# Designing a nanobody against a RimI-like acetylase

The target is the ribosomal protein S18 acetylase RimI-like enzyme from Brachybacterium.

Target sequence: MPDLTITTLDDTTAQFMADSIPVWASAVPAWRRSMDEGRTTLLVALLDGAPVGVAQLVHGVIPEVCNVGVLAPHRGHGIGSALMREAERRAAPAGGLRLGVGVDNPSARALYERLGLRPTGERTTTTYDYVGAEGATRTATETDEWMEKTLP

Starting nanobody, numbered sequentially along the chain: QVQLVESVGGLVQPGDSLRLSCAASGPNFNRKSIAWFRQVPGKEREFVSHITRDGLPLYADSVEGRFTISRDSAKRTVYLQMNTLAPEDTAAYYCAALGDPNSLSVEAEEFDSWGQGTLVTVSS

Folding the sequences together gives this model.
Amino acid sequence: MPDLTITTLDDTTAQFMADSIPVWASAVPAWRRSMDEGRTTLLVALLDGAPVGVAQLVHGVIPEVCNVGVLAPHRGHGIGSALMREAERRAAPAGGLRLGVGVDNPSARALYERLGLRPTGERTTTTYDYVGAEGATRTATETDEWMEKTLP
Amino acid sequence: QVQLVESVGGLVQPGDSLRLSCAASGPNFNRKSIAWFRQVPGKEREFVSHITRDGLPLYADSVEGRFTISRDSAKRTVYLQMNTLAPEDTAAYYCAALGDPNSLSVEAEEFDSWGQGTLVTVSS
Repeated sequence: MPDLTITTLDDTTAQFMADSIPVWASAVPAWRRSMDEGRTTLLVALLDGAPVGVAQLVHGVIPEVCNVGVLAPHRGHGIGSALMREAERRAAPAGGLRLGVGVDNPSARALYERLGLRPTGERTTTTYDYVGAEGATRTATETDEWMEKTLP
Repeated sequence: QVQLVESVGGLVQPGDSLRLSCAASGPNFNRKSIAWFRQVPGKEREFVSHITRDGLPLYADSVEGRFTISRDSAKRTVYLQMNTLAPEDTAAYYCAALGDPNSLSVEAEEFDSWGQGTLVTVSS
């Protein structure tokens, strides 16, 4: 059986990532800075020692997960679920794990419901002005629906 | 649905620079990750660069150090600055929005909104 381990970004895993997944390696300086500042933890999935996936856990009252990626050859083999389960384990002391999904993303919502997250009923709507292509002021509205999994 | 429109590309010489933009209309642009792909006729689309909704840039090996992706939420636009262009950069360039805003993907199949594409030609 391939050995799947979920760990965190450090000097060793950053080097493994640079050797195995150059495109994700380009994000390492930003991930390291965020972790050093205490804002996030980057989870790294290792399969037989090789990085195959990541997930970013944003610290807070209820931790948020974002930036989840699994290399295409390894998708469909439970690595994303393992990353999410580790995020849940680390979020358990806070009592929950959450993420935001735009109201126009029903496929993403269905995925997260399958993983046990449920809509909280909380929506965040931001309305702002912007300058369109012809210089005219236009208005945009951004709406997220928050989804949360309660953790014992 | 978000609608994406690339700027006009162009014909340039090797070593030149060119800046592409991807302007968005429609809901939730600031909640979406945006990527650039490129395609040479007869080949599959190739990942170029990805910028997440929180501003994290990713690059393909072939463009790292030469290309820079950025986003301007106030203008609802993502930019691709292409420096030190070479003939192998000749392609149709597409911007695309990722279906799951929490996903880090470099695979075209996971992007659900696409621009019409813009041609960049670097003379050989």

All structures and outcomes here are model predictions, and none has been checked by experiment.

## CDR1 and CDR3

N30R, in CDR1, is expected to enhance affinity. The binder's Asn30 only grazes target Tyr128 and Glu142. Arg30 lies against both, hydrogen-bonds to target Thr126 and adds a backbone hydrogen bond to Glu142. A long side chain with a polar tip probably reaches strand residues that asparagine cannot. This variant becomes the working design.

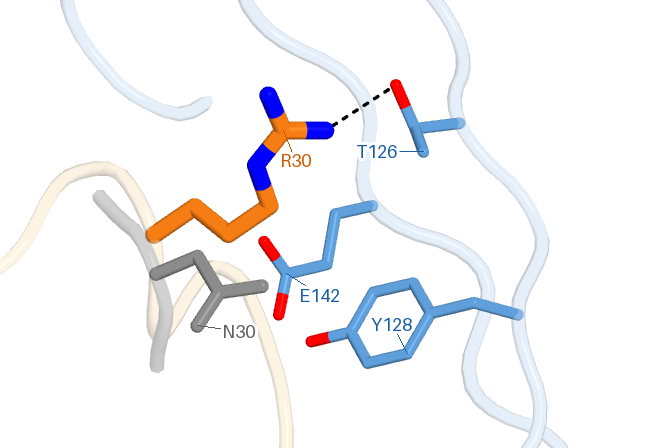
N30R beside target Thr126, Tyr128 and Glu142, with the old side chain gray, the new one orange and target residues blue. Here and below, any dashes link polar atoms that lie close in one sampled model; the text counts only contacts that most of the models share.

With N28H+N102I+L104F, predicted affinity is far lower, and the model cannot place the binder reliably. In the working design, CDR1 Asn28 hydrogen-bonds to target Asp104. In CDR3, Asn102 pairs its backbone with target Asn67 and Val68 and hydrogen-bonds to Gly100 and Tyr112, while Leu104 rests against Trp31, Asn67 and Val68. Isoleucine has no polar side chain to offer, but the loss cannot be assigned to one substitution.

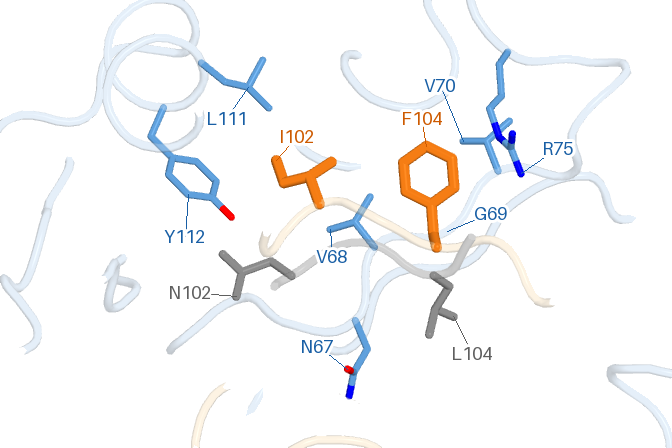
L104F and N102I near target Asn67, Val68 and Tyr112.

## CDR2 and the neighbouring loops

D54S makes the nanobody less likely to bind, by the model. Asp54 in CDR2 hydrogen-bonds to target Asn67, whereas Ser54 scarcely reaches it. The binder's Asn28 also loses a bond to the backbone of target Thr143. Keeping the link to Asn67 seems to matter, so Asp54 stays.

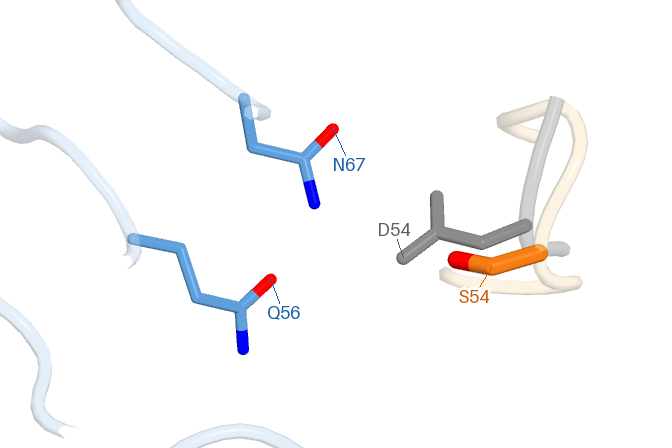
D54S beside target Gln56 and Asn67.

P27N+N102W is expected to reduce affinity sharply, and no dependable binding geometry emerges. CDR1 Pro27 only brushes target Asp104, while Asn102 is closely engaged with the target's Asn67–Val68 loop and Tyr112. A bulky indole may not fit there, although removing proline could also unsettle CDR1.

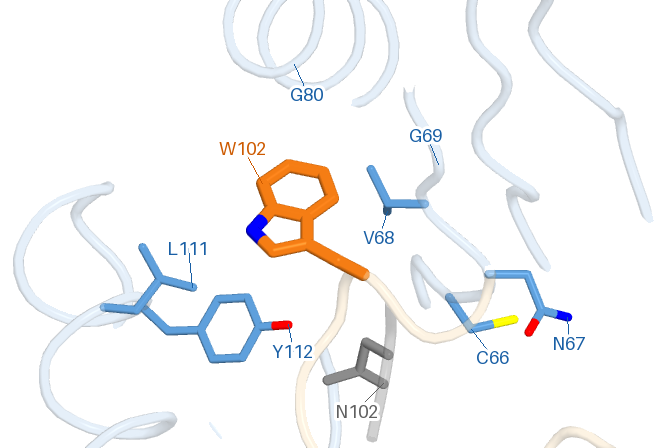
N102W among target Asn67, Val68 and Tyr112, with the variant overlaid on the earlier design's pose.

Predicted affinity is lower for L58V, in CDR2. Both leucine and valine touch Val23 on a target helix, so the contacts do not explain the difference. The shorter side chain may simply cover this hydrophobic spot less well.

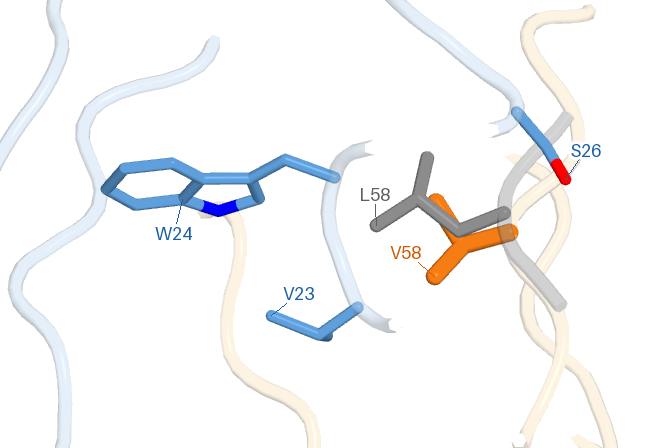
L58V near target Val23, Trp24 and Ser26.

R30S+L56F+L58I is much less likely to bind, by the model, which finds no trustworthy pose. Serine gives up the reach that lets Arg30 engage target Thr126, Tyr128 and Glu142. In CDR2, the other substitutions reshape Leu56, which lies against target Ala27 and Trp31, and Leu58, which covers Val23. Any of these changes could contribute, and the working design still carries only N30R.

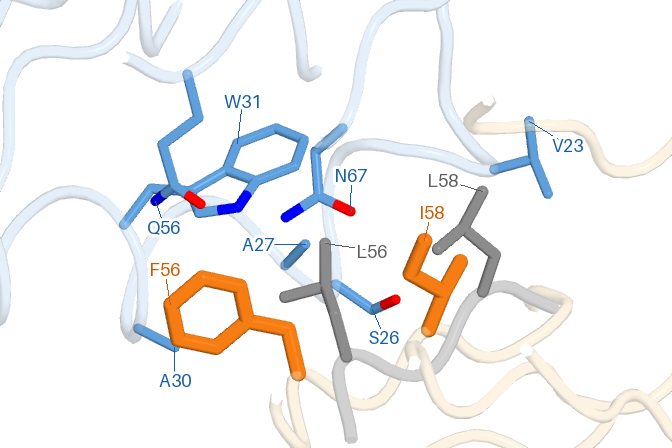
L56F and L58I facing target Val23, Ala27 and Trp31.

## The loops around target Asn67 and Tyr112

D100S, in CDR3, is expected to reduce affinity greatly, leaving the binder's placement uncertain. The binder's Asp100 sits against target Tyr112 and hydrogen-bonds to it. A carboxylate is a good acceptor for a tyrosine hydroxyl, and serine is shorter and uncharged. Because this substitution comes alone, it is direct evidence that the model depends on this position.

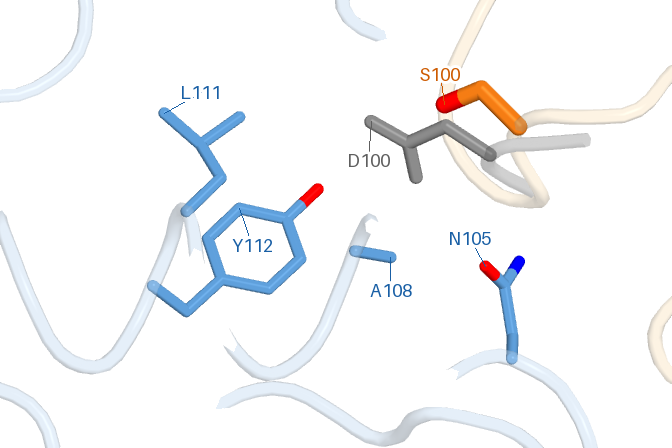
D100S near target Ala108, Leu111 and Tyr112.

For L56M+S103W, predicted affinity is far lower. Met56 keeps leucine's contacts with target Ala27 and Trp31. In CDR3, Ser103 hardly meets target Val68, while Trp103 presses against Val68, Gly69 and Val70. Binder Leu58 and Tyr59 gain contacts on the target helix, but Asp54 loses its bond to Asn67 and Leu104 its packing against Val68. The added bulk may displace useful interactions, though methionine's share is unknown.

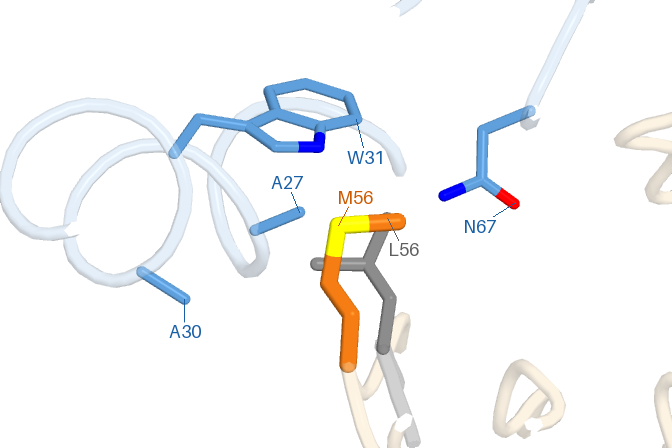
L56M beside target Ala27, Ala30 and Trp31.

R53W+D54T+E110D is more likely to bind, by the model. In CDR2, Trp53 gives up arginine's salt bridge with target Glu64, and Thr54 preserves the hydrogen bond to Asn67, so that bond needs no negative charge. In CDR3, Asp110 retains the salt bridge with target Arg75.

Elsewhere, the binder's Arg31 takes over target Glu64, Arg30 forms a salt bridge with Asp144, and Leu58 reaches Ala27. Arg30 loses its packing against Glu142, as does Leu104 against Val68. The gain may come from this rearranged charge pairing, but no single substitution can be credited. All three enter the working design.

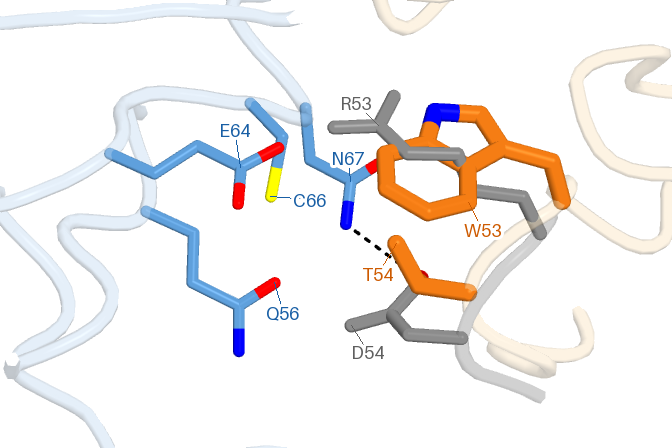
D54T and R53W near target Glu64, Cys66 and Asn67.

L104Y lowers predicted affinity. Tyr104 keeps leucine's contacts with target Trp31 and Asn67 and its backbone bond to Val68, and extends to Trp24 and Val54. CDR2 picks up contacts with target Ala30, Cys66 and Asn67, yet binder Phe47 and Leu58 leave Val23, and Leu56 leaves Ala27. The larger ring appears to fill its own site at the expense of packing along the helix.

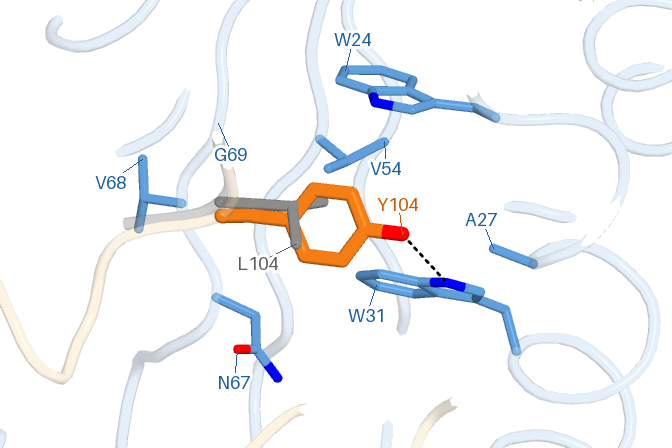
L104Y among target Trp24, Trp31, Val54 and Asn67.

A large drop in affinity is expected from D100W+S103Y, for which the model settles on no reliable complex. Tryptophan removes the carboxylate that bonds to target Tyr112, and tyrosine adds bulk where Ser103 only skims Asn67 and Val68. The result fits the earlier losses involving both positions without separating them.

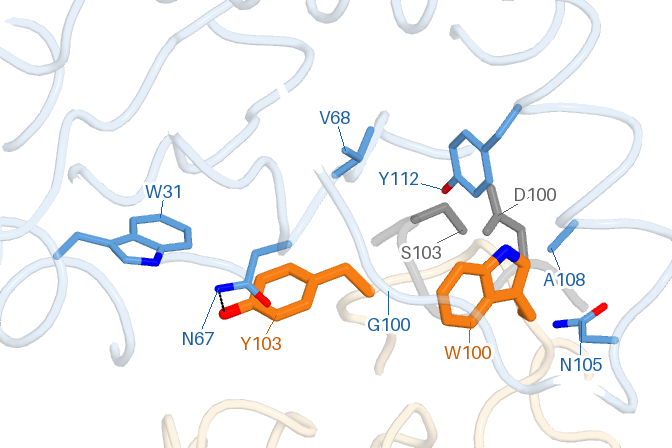
D100W and S103Y near target Asn67, Val68 and Tyr112.

## CDR1 and the helix-facing side of CDR2

P27L leaves predicted affinity essentially unchanged. Pro27 now rests against target Asp104, while Leu27 makes only glancing contact with Asp104 and Glu142. Binder Arg30 loses its packing against Thr126, Leu58 leaves Ala27, and framework Ala74 loses a backbone bond to Val131, all at little apparent cost. With nothing gained, proline stays.

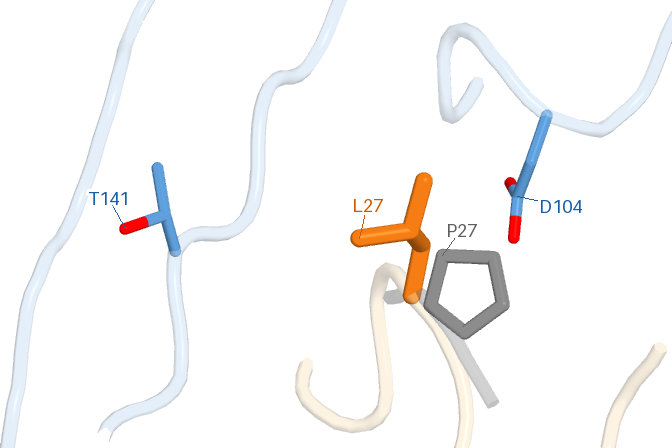
P27L beside target Asp104 and Thr141.

By the model, L56N+S103T+D110V is far less likely to bind, and its pose is unresolved. Asparagine puts a polar amide where Leu56 meets the nonpolar faces of target Ala27 and Trp31. Valine cannot replace Asp110's salt bridge with target Arg75, and threonine adds a branch close to Asn67 and Val68. The first two look the likelier costs, but neither is tested alone.

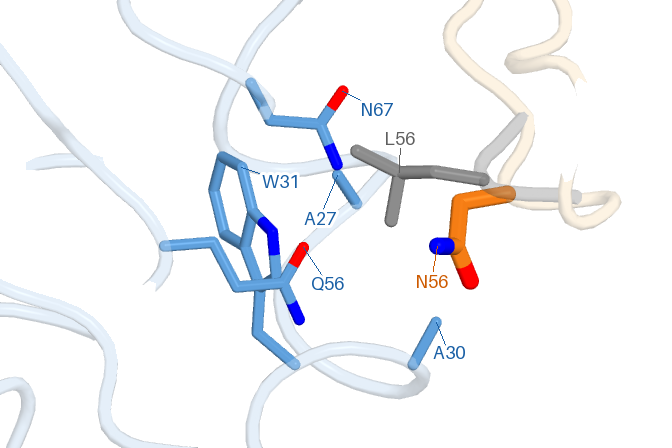
L56N near target Ala27, Ala30 and Trp31, with the variant overlaid on the earlier design's pose.

F29W+L58V is expected to reduce affinity. CDR1 Trp29 keeps phenylalanine's backbone bond to target Glu142, while Val58 touches Val23 but falls short of Ala27. Binder Arg30 gains packing against target Tyr128 and Glu142, and framework Arg76 loses its hydrogen bond to Tyr128. L58V was already unfavorable alone, so tryptophan's effect remains unclear.

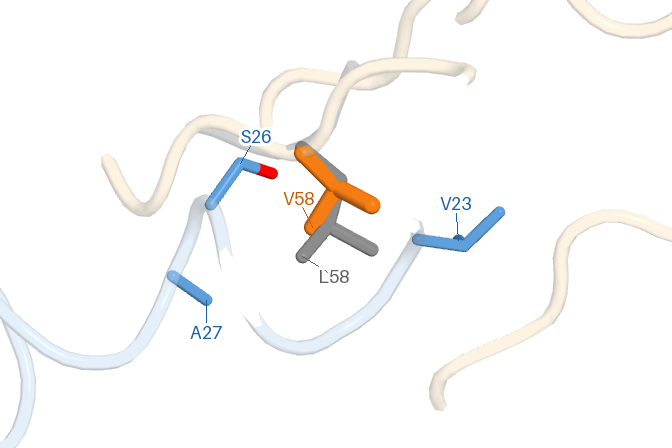
L58V facing target Val23, Ser26 and Ala27.

Predicted affinity falls steeply with N28V+L58V+D110E. Val28 still touches target Asp104 but cannot make asparagine's hydrogen bond. Val58 again misses Ala27, and Glu110 keeps the salt bridge with Arg75. Binder Phe47, Tyr59 and Glu107 also lose interactions with target Val23, Ser26 and Ala72, respectively. A lost polar bond may compound weaker helix packing.

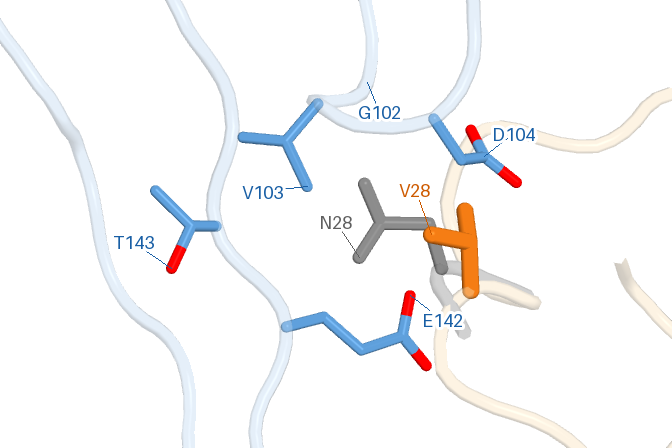
N28V near target Asp104, Glu142 and Thr143.

N28S+L56I is expected to enhance affinity. Ser28 preserves the hydrogen bond to target Asp104 with a smaller side chain and less packing. Ile56 retains target Ala27 and Trp31 and adds Ala30, while binder Thr52 comes to rest against Asn67. Broader hydrophobic coverage of the helix is a plausible cause, though the substitutions are not separated. Both are kept.

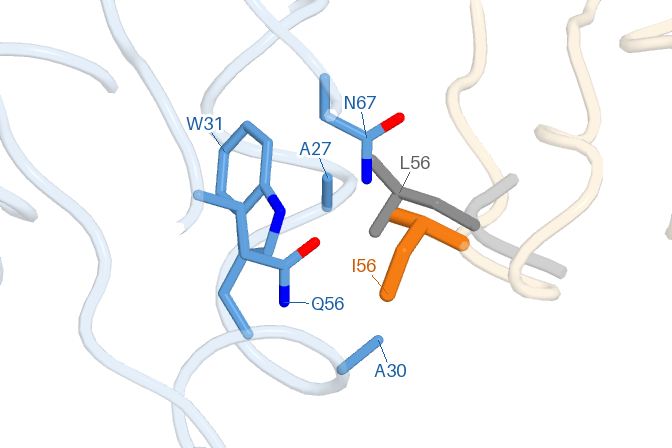
L56I against target Ala27, Ala30 and Trp31.

## The interface as a whole

The best design carries N28S+N30R+R53W+D54T+L56I+E110D. Its predicted affinity is much higher than that of the starting nanobody, and its interface is modelled with confidence.

Final sequence: QVQLVESVGGLVQPGDSLRLSCAASGPSFRRKSIAWFRQVPGKEREFVSHITWTGIPLYADSVEGRFTISRDSAKRTVYLQMNTLAPEDTAAYYCAALGDPNSLSVEAEDFDSWGQGTLVTVSS

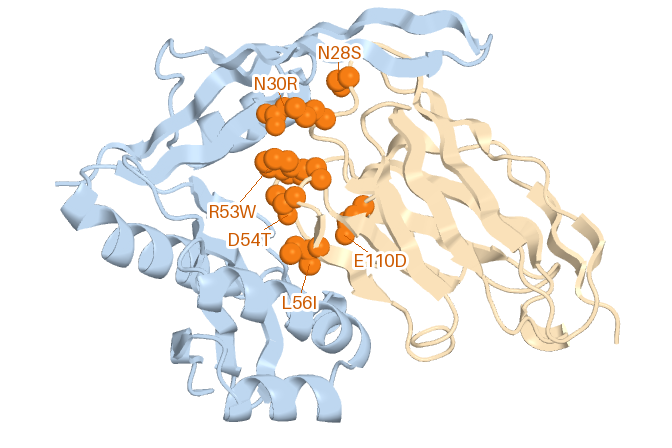
The final complex, with the target pale blue, the binder pale orange and side chains that differ from the start as orange spheres.

Along the target helix bearing Val23, Ala27, Ala30 and Trp31, the predictions favor medium-sized aliphatic side chains: isoleucine at binder position 56 and leucine at 58 and 104, supported by framework Phe47. Valine at 58 and tyrosine at 104 each lower predicted affinity on their own.

At the target's Asn67–Val68 loop and Tyr112, they favor compact polar residues. Binder Asp100 has the clearest support, Asn102 supplies backbone pairing and further hydrogen bonds, and position 54 should keep its bond to Asn67, as threonine and aspartate do. Every variant that alters Asn102 or enlarges Ser103 fares much worse, although always alongside other substitutions.

Toward the target's acidic Glu64, Glu142 and Asp144, the predictions favor long basic side chains, supplied by binder Arg30, Arg31 and framework Arg76. They also favor a hydrogen-bond donor at binder position 28 for target Asp104, and an acid at 110 for target Arg75. The changes to avoid are those that remove these polar partners or add aromatic bulk to CDR3, where extra local contact can come at the expense of the surrounding fit.